Designing a minibinder for YgaV

The target is YgaV, a putative helix-turn-helix transcriptional regulator from Pseudomonadota, and the binder has 67 residues. Every structure here is modelled, and every effect on binding comes from a calculation, with no experiment behind it.

Target sequence: MTSSCCAPAALPAAAIDTDDLAALCKAIGHPARLQLLRHLIKHGDCYFGSLADVLPLAASTISKHVSILKEAGLIEGSSDVQRVCYCVRPERLAQLKAMIGAL

Starting design: SEENEVDWDNVSDEELIEALKQAKKILEENSPSEADEIYKELKEETKDSKLGKLFVELFKVLIELFS

Modelled complex:
Amino acid sequence: MTSSCCAPAALPAAAIDTDDLAALCKAIGHPARLQLLRHLIKHGDCYFGSLADVLPLAASTISKHVSILKEAGLIEGSSDVQRVCYCVRPERLAQLKAMIGAL
Amino acid sequence: SEENEVDWDNVSDEELIEALKQAKKILEENSPSEADEIYKELKEETKDSKLGKLFVELFKVLIELFS
């Protein structure tokens, strides 16, 4: 029904923050989280479905990985009954890539 | 599978940034297919090194983000 279940609202980052860059790398520097993030990036739109189809992990473990990526600002989504969707935040991903590029 | 995770709690920001700079340089100097081969070689060469595992993971992150 809706074309997008996730609403990007963040403004672009102003400057490179090495603490922020380090935290982002730590958030995605786990095989499961990198696989999840890569899947959402390649999907292109919000992913409507179970993350258990992406990661062969218990639901509680997947939830923990999702929370880590959300806290880093890299993904958005809801897992409640009415809105099960996940998508990457493109402005945050662009910010990460820009910081890496400026190194 | 259930391989060793990088121990990020014991990595300083300075160490991480320096490793990231080195990984970036290698990625810039090589094609995507060459980068994948380098990753496989580094993963095998550094499987017993904490600092090496850090570098390999960061290198993989860069490959996935920029490929």
């Amino acid at each position: 029904m809706t074309s997008s279940c996730c609403a990007p609202a963040a403004l672009p980052a102003a400057a490179i923050d090495t603490d922020d860059l380090a935290a982002l790398c730590k958030a995605i520097g786990h095989p499961a989280r990198l696989q999840l993030l890569r899947h959402l990036i390649k999907h292109g739109d919000c992913y409507f479905g179970s993350l258990a189809d992406v990661l062969p992990l218990a639901a509680s473990t997947i939830s923990k990985h999702v929370s880590i990526l959300k806290e880093a600002g890299l993904i958005e989504g809801s897992s409640d009954v009415q809105r099960v969707c996940y998508c990457v935040r493109p402005e945050r991903l662009a910010q990460l890539k820009a910081m890496i590029g400026a190194l | 599978s259930e391989e060793n995770e990088v121990d990020w709690d014991n990595v300083s920001d300075e160490e991480l940034i320096e490793a990231l700079k080195q990984a970036k340089k290698i990625l810039e100097e090589n094609s995507p297919s060459e980068a994948d081969e380098i990753y496989k070689e580094l993963k095998e060469e550094t499987k017993d090194s904490k600092l090496g595992k850090l570098f390999v993971e960061l290198f993989k992150v860069l490959i996935e983000l920029f490929s």

The starting design sits on a largely helical, nonpolar surface. In binder helix 1, L16, I17 and L20 cover target L21, A22 and C25, while D13 pairs with target K26. In binder helix 3, V61, L62, L65 and F66 cover target I28, L34, L96 and I100, and E64 forms a salt bridge with target R38. An N-terminal binder loop brings E5 to target H30 and W8 to target K26 and G29. Each mutant is made from the running best and compared with it, and all mutations are in the binder.

1. Q: What does L16->Y/E64->A do? A: Predicted binding is weaker. Tyrosine trades target A22 and K26 for a hydrogen bond to the G29 backbone, and the pose shifts, pulling binder W8 off G29. Alanine touches target I41 but cannot pair with R38. Either mutation could be responsible, and the start remains the running best.

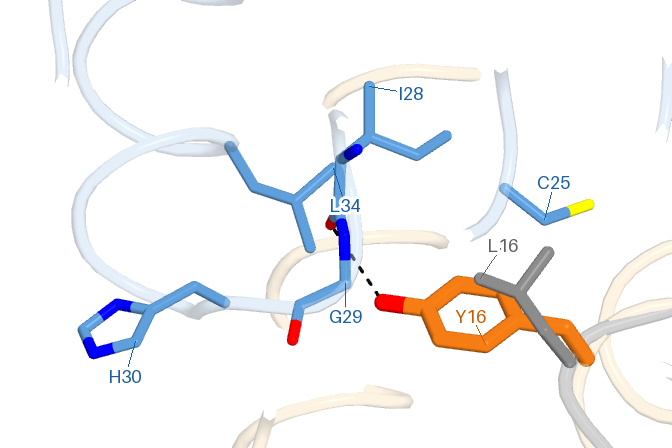
L16->Y near target C25 and G29, with the old binder overlaid on the new pose; old side chains are gray, new ones orange and target residues blue. Only one of the repeated predictions is pictured each time, with dashes for its possible hydrogen bonds; only those that persist from model to model count as bonds in the text.

2. Q: How does L20->F/L62->M fare? A: It ranks about the same and is not kept. In a shifted pose, phenylalanine leaves target L21, C25 and L103 for I28 and I100, while methionine stays on I100. One set of nonpolar contacts seems to substitute for another.

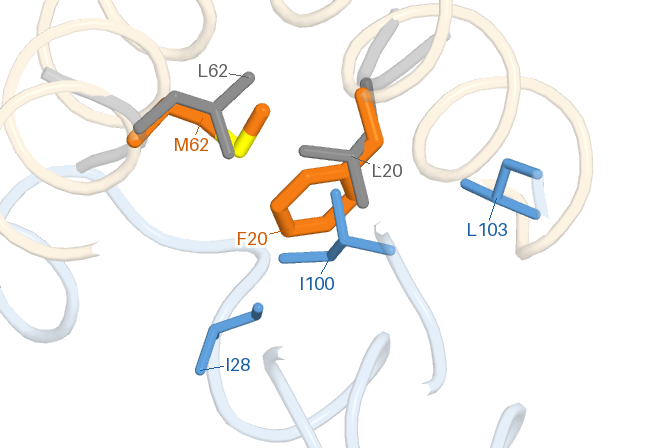
L20->F/L62->M beside target I28, I100 and L103, with the old binder overlaid.

3. Q: What about E5->A/E57->D? A: This mutant ranks lower. Alanine cannot hydrogen-bond to target H30, and aspartate lies against target L34 instead of G29. The pose moves and binder W8 loses its bond to the G29 backbone, so looser anchoring of the loop may be the cost.

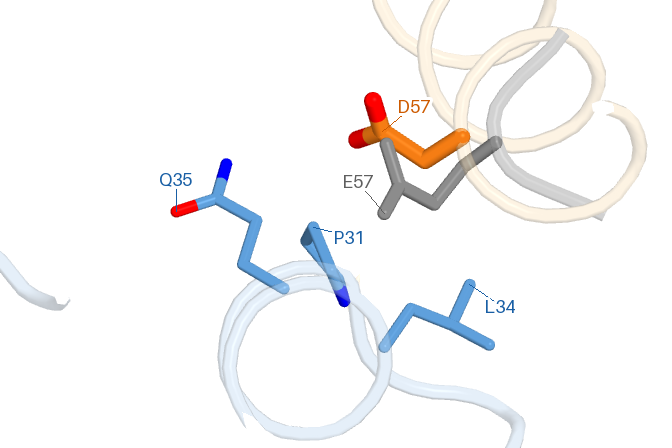
E57->D near target P31 and L34, with the old binder overlaid.

4. Q: What follows from E64->Q/L65->W? A: Predicted binding is far weaker, and no reliable pose emerges. Glutamine lacks the charge that paired with target R38, and tryptophan may be too large for leucine's place against target L96.

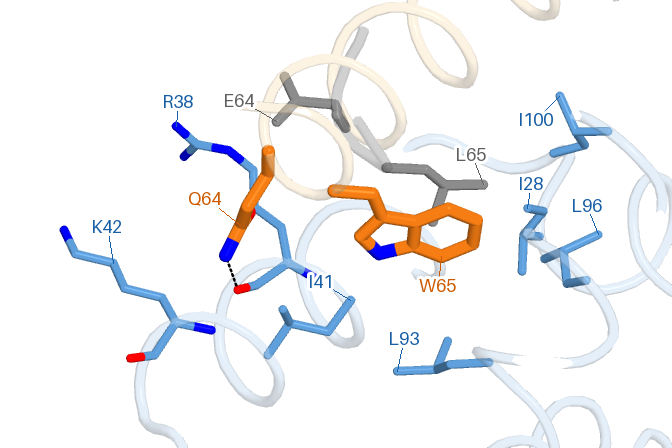
E64->Q/L65->W among target R38, L96 and I100.

5. Q: How does L20->M/L65->Y/F66->Y compare? A: It ranks far lower, and its placement is uncertain. The original residues covered target L21, C25, L96 and I100. Hydroxyl groups may suit that greasy surface poorly, but no single mutation can be blamed.

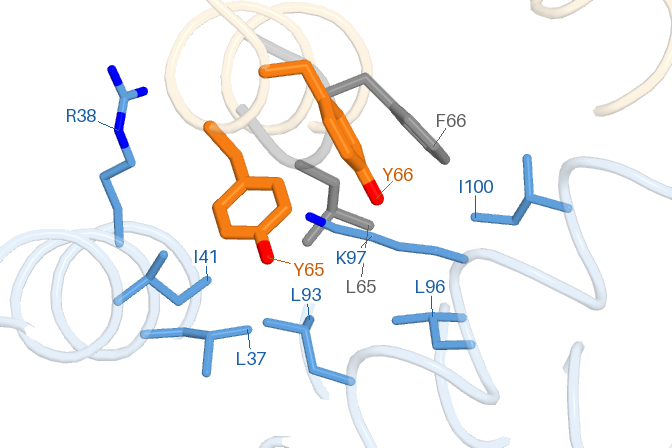
L65->Y/F66->Y near target L96, K97 and I100, overlaid on the earlier pose.

6. Q: What happens with D13->E/L20->R/E64->M? A: The binder is much less likely to bind, by the model, which cannot place it with confidence. Arginine brings a charge to where leucine met target L21, C25 and L103, and methionine cannot form the salt bridge to target R38. Both are plausible costs.

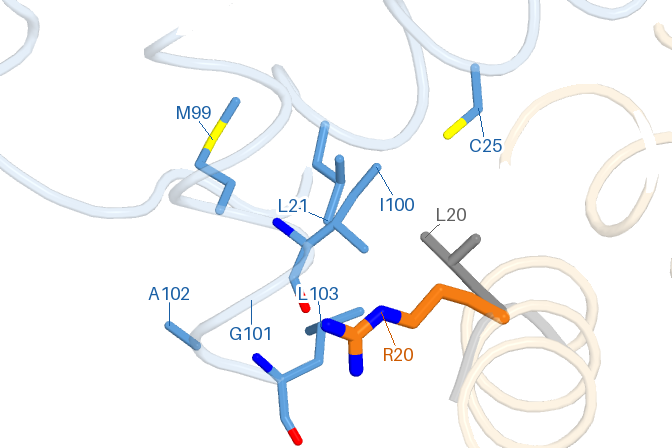
L20->R near target L21, C25 and L103, overlaid on the earlier pose.

7. Q: And K24->Y/L58->R/E64->M? A: The modelled interaction gets much weaker, with no dependable pose to inspect. The mutations remove the lysine that bonded to the backbone of target I100 and G101, put a charge in place of the leucine on target C25, and take away target R38's acidic partner.

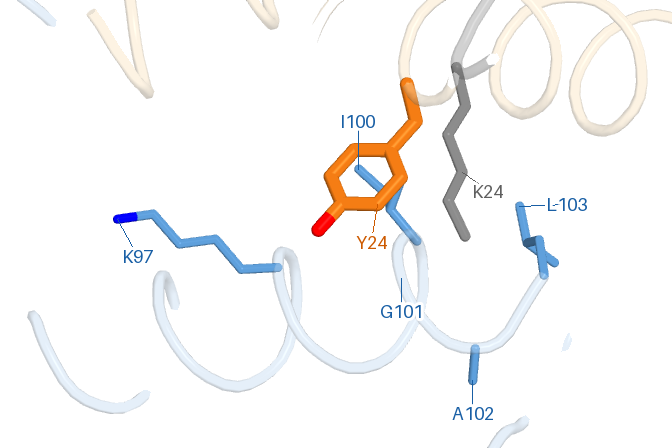
K24->Y beside target I100, G101 and L103.

8. Q: Where does L20->Y/E64->N/L65->W land? A: It ranks far lower, without a trustworthy pose. Large rings replace leucines that rested on target C25 and L96, and asparagine offers target R38 no charge. Crowding is a possible explanation.

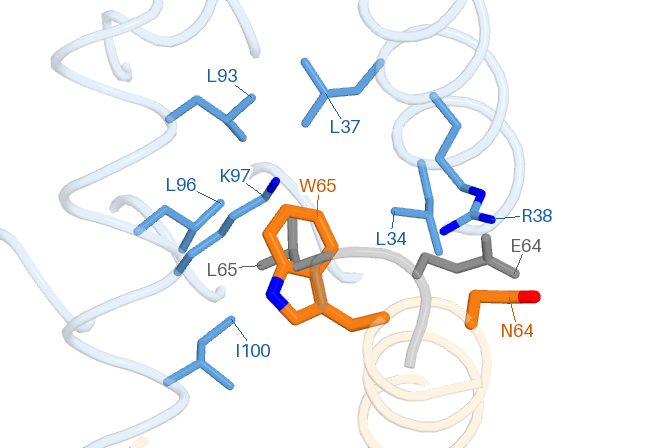
E64->N/L65->W near target L34, R38 and L96.

9. Q: What does E64->Q/L65->I do? A: It is expected to hurt. Glutamine keeps a hydrogen bond to target R38 but loses the salt bridge. Isoleucine touches target K97 but gives up L96 and the backbone bond to K97. Even similar side chains seem to be imperfect substitutes here.

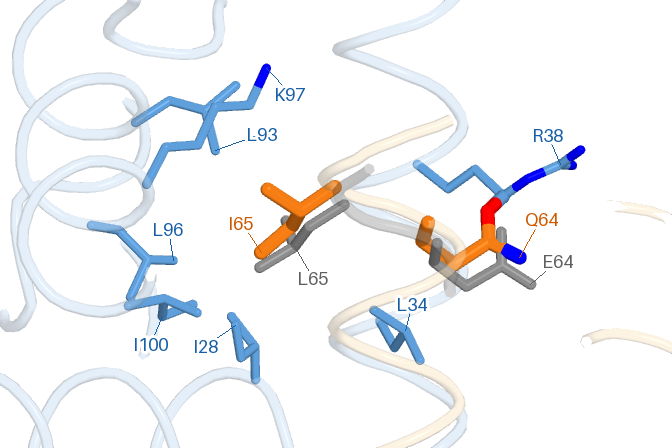
E64->Q/L65->I near target R38, L96 and K97.

10. Q: What comes of E57->D/L58->M/F66->G? A: Predicted binding is essentially unchanged, so the start stays. Glycine gives up target K97 and I100, and aspartate only grazes target L34 and R38. Methionine extends from target C25 to I28 and L34, and binder F59 reaches I100, which may offset the losses.

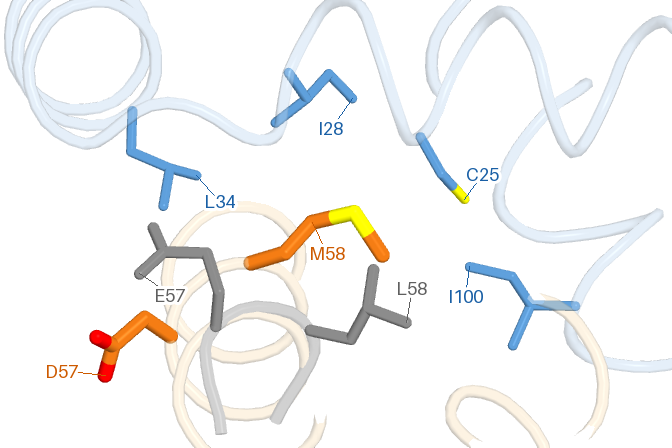
E57->D/L58->M near target C25, I28 and L34, with the old binder overlaid.

11. Q: How does E5->M/D13->F/E57->D fare? A: Predicted binding is far weaker, and the pose is unresolved. The side chains that bonded to target H30 and K26 both become nonpolar, probably a poor match for those polar partners.

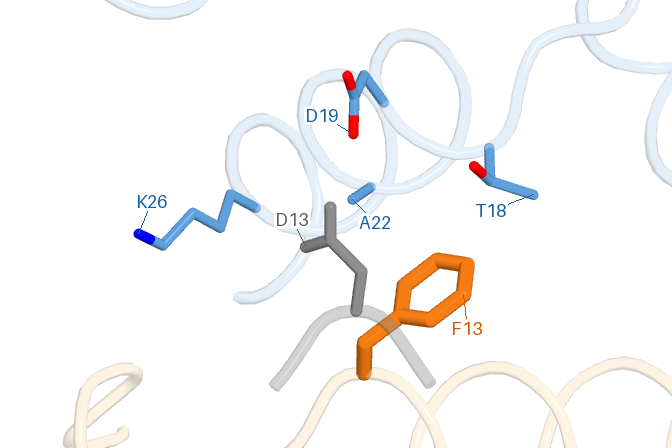
D13->F near target D19, A22 and K26.

12. Q: What about D13->N/L16->V/E57->S? A: The modelled interaction gets much stronger, and this mutant becomes the running best. Aspartate paired with target K26 but sat near the like charge of target D19; neutral asparagine hydrogen-bonds to both. Valine keeps target A22 and K26 but leaves C25, serine only brushes G29, and binder I17 gains A22. Relief of repulsion is an appealing explanation, though the mutations are not tested separately.

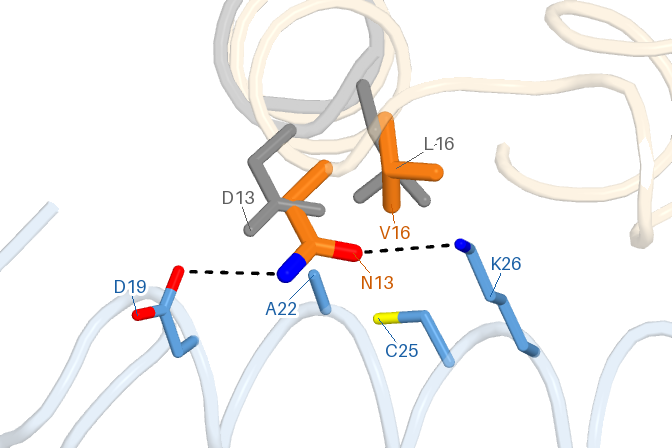
D13->N/L16->V beside target D19, A22, C25 and K26.

13. Q: How does K24->W/E64->D/F66->Q compare? A: It ranks lower. Tryptophan rests on target I100 without lysine's backbone bonds, and glutamine loses target K97 and I100. Aspartate still touches target R38 but forms no salt bridge, suggesting that reach matters as well as charge.

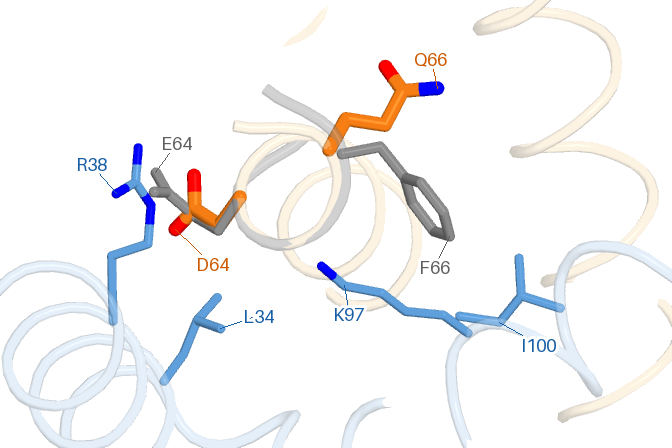
E64->D/F66->Q near target L34, R38, K97 and I100.

14. Q: What follows from E2->P/V16->T? A: The pair is expected to help and is carried forward as the running best. Threonine, similar to valine in size, keeps target A22 and swaps K26 for C25. Binder W8 and S57 each gain a hydrogen bond to the target G29 backbone. Position 2 makes no lasting contact before or after, so any effect of proline is presumably indirect.

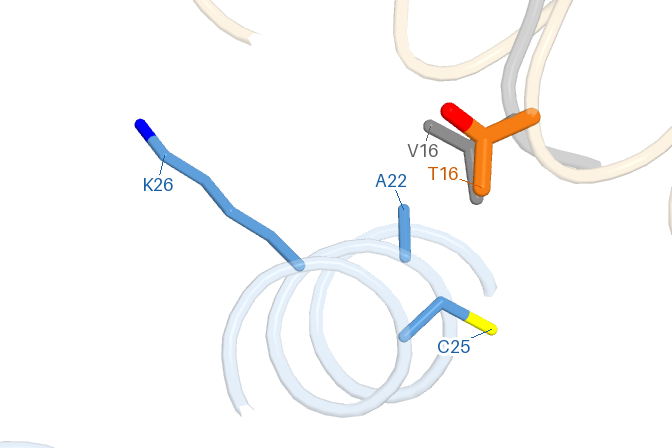
V16->T beside target A22, C25 and K26.

15. Q: What happens with L58->A/E64->R? A: Predicted binding is much weaker. Alanine no longer reaches target C25. Arginine makes a backbone hydrogen bond with target R38, but the salt bridge gives way to neighbouring positive charges that should repel.

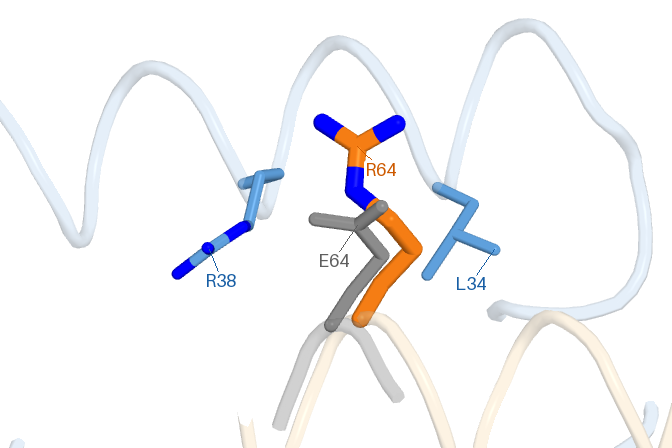
E64->R beside target L34 and R38.

16. Q: And V61->W/L65->Y? A: This mutant ranks far lower. Tryptophan keeps target I28 and L34 and adds L96 and I100, yet tyrosine loses L96 and the backbone bond to K97 while reaching I41. Binder S57 loses its bond to target G29, and binder E64 leaves L34. The added bulk may disturb the fit.

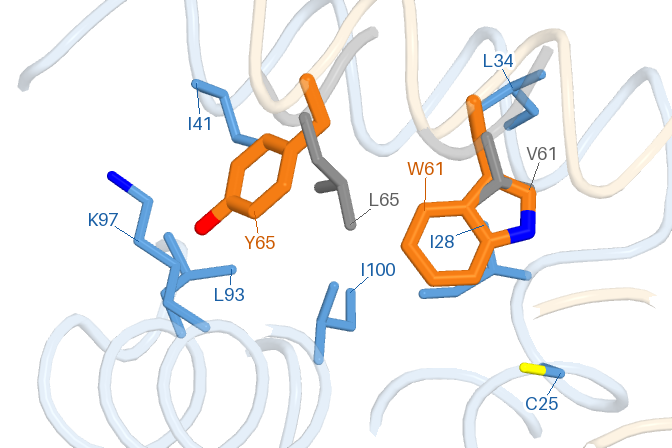
V61->W/L65->Y among target I28, L34, I41 and I100.

17. Q: What does E5->D/L65->F do? A: The modelled interaction gets weaker. The shorter aspartate loses target H30 and P31, and binder W8 loses its bond to target G29. Phenylalanine turns from target L96 and K97 toward L34, L37 and I41, which apparently does not make up for the losses.

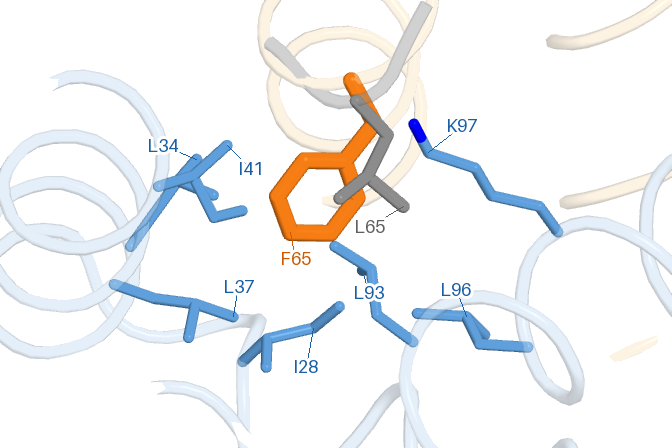
L65->F near target L34, L37, I41 and L96.

18. Q: Where does E5->S/L58->Y/K60->E land? A: The binder is less likely to bind, by the model. Serine loses target H30 and P31, tyrosine stays on C25, and glutamate hardly meets L34, where lysine lay. Binder W8 and T16 both come off target C25, perhaps displaced by the ring.

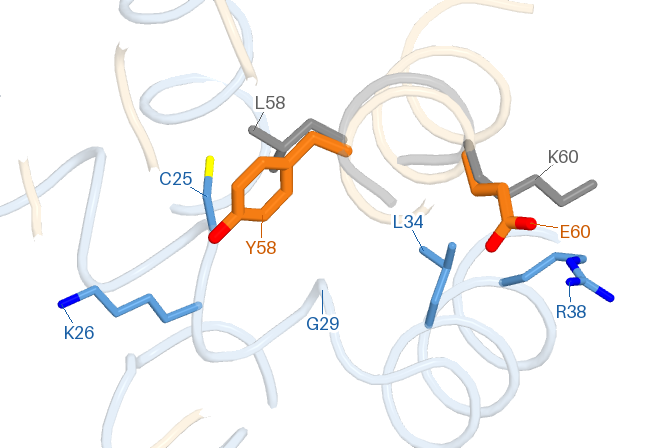
L58->Y/K60->E near target C25, L34 and R38.

19. Q: What comes of E5->S/L20->A/E64->R? A: It ranks far lower. Serine touches target H30 without a hydrogen bond, and alanine leaves target L21 and C25, only skimming L103. Arginine again puts a like charge beside target R38, and binder L65 slips off target L96. Several losses probably add up.

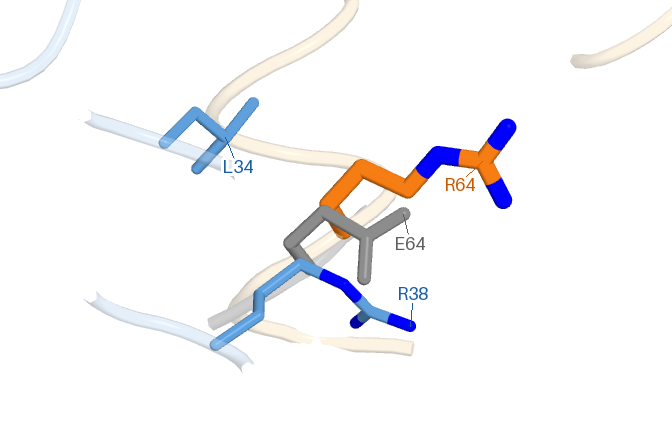
E64->R next to target L34 and R38.

The best design overall is mutant 14, which carries E2->P/D13->N/L16->T/E57->S relative to the start. It ranks far higher than the start, and its interface is predicted with confidence.

Final design: SPENEVDWDNVSNEETIEALKQAKKILEENSPSEADEIYKELKEETKDSKLGKLFVSLFKVLIELFS

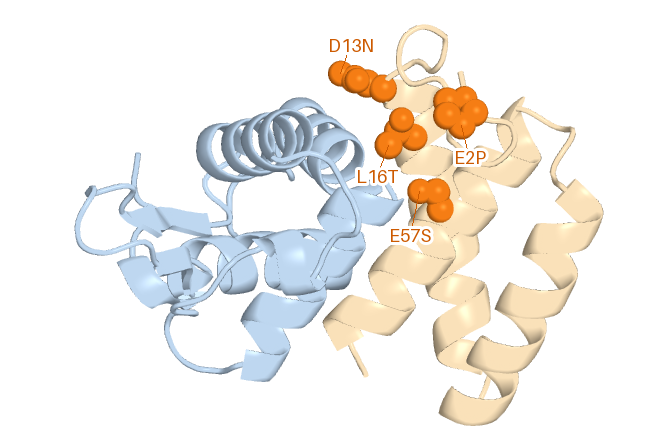
The final complex, with the target pale blue, the binder pale orange and side chains that differ from the start as orange spheres.

What does this target want? The predictions favor a core of medium-sized nonpolar binder residues: L20 and L58 on target C25, V61 on target I28 and L34, and L62 and L65 on target I100 and L96. Every mutant that replaces binder L65 ranks lower, though it is never changed alone. There appears to be some latitude at binder 20, 58, 62 and 66, where certain combinations leave the ranking about level.

Around that core, the predictions favor glutamate at binder 64 for target R38, glutamate at 5 for target H30, and lysine at 24 for the target backbone near I100. They also favor neutral asparagine at 13 near target D19, a compact residue at 16 over target A22, and serine at 57, which joins binder W8 in bonding to the target G29 backbone. They argue against large rings at binder 61 and 65, arginine or alanine at 20 and 58, and a positive charge facing target R38.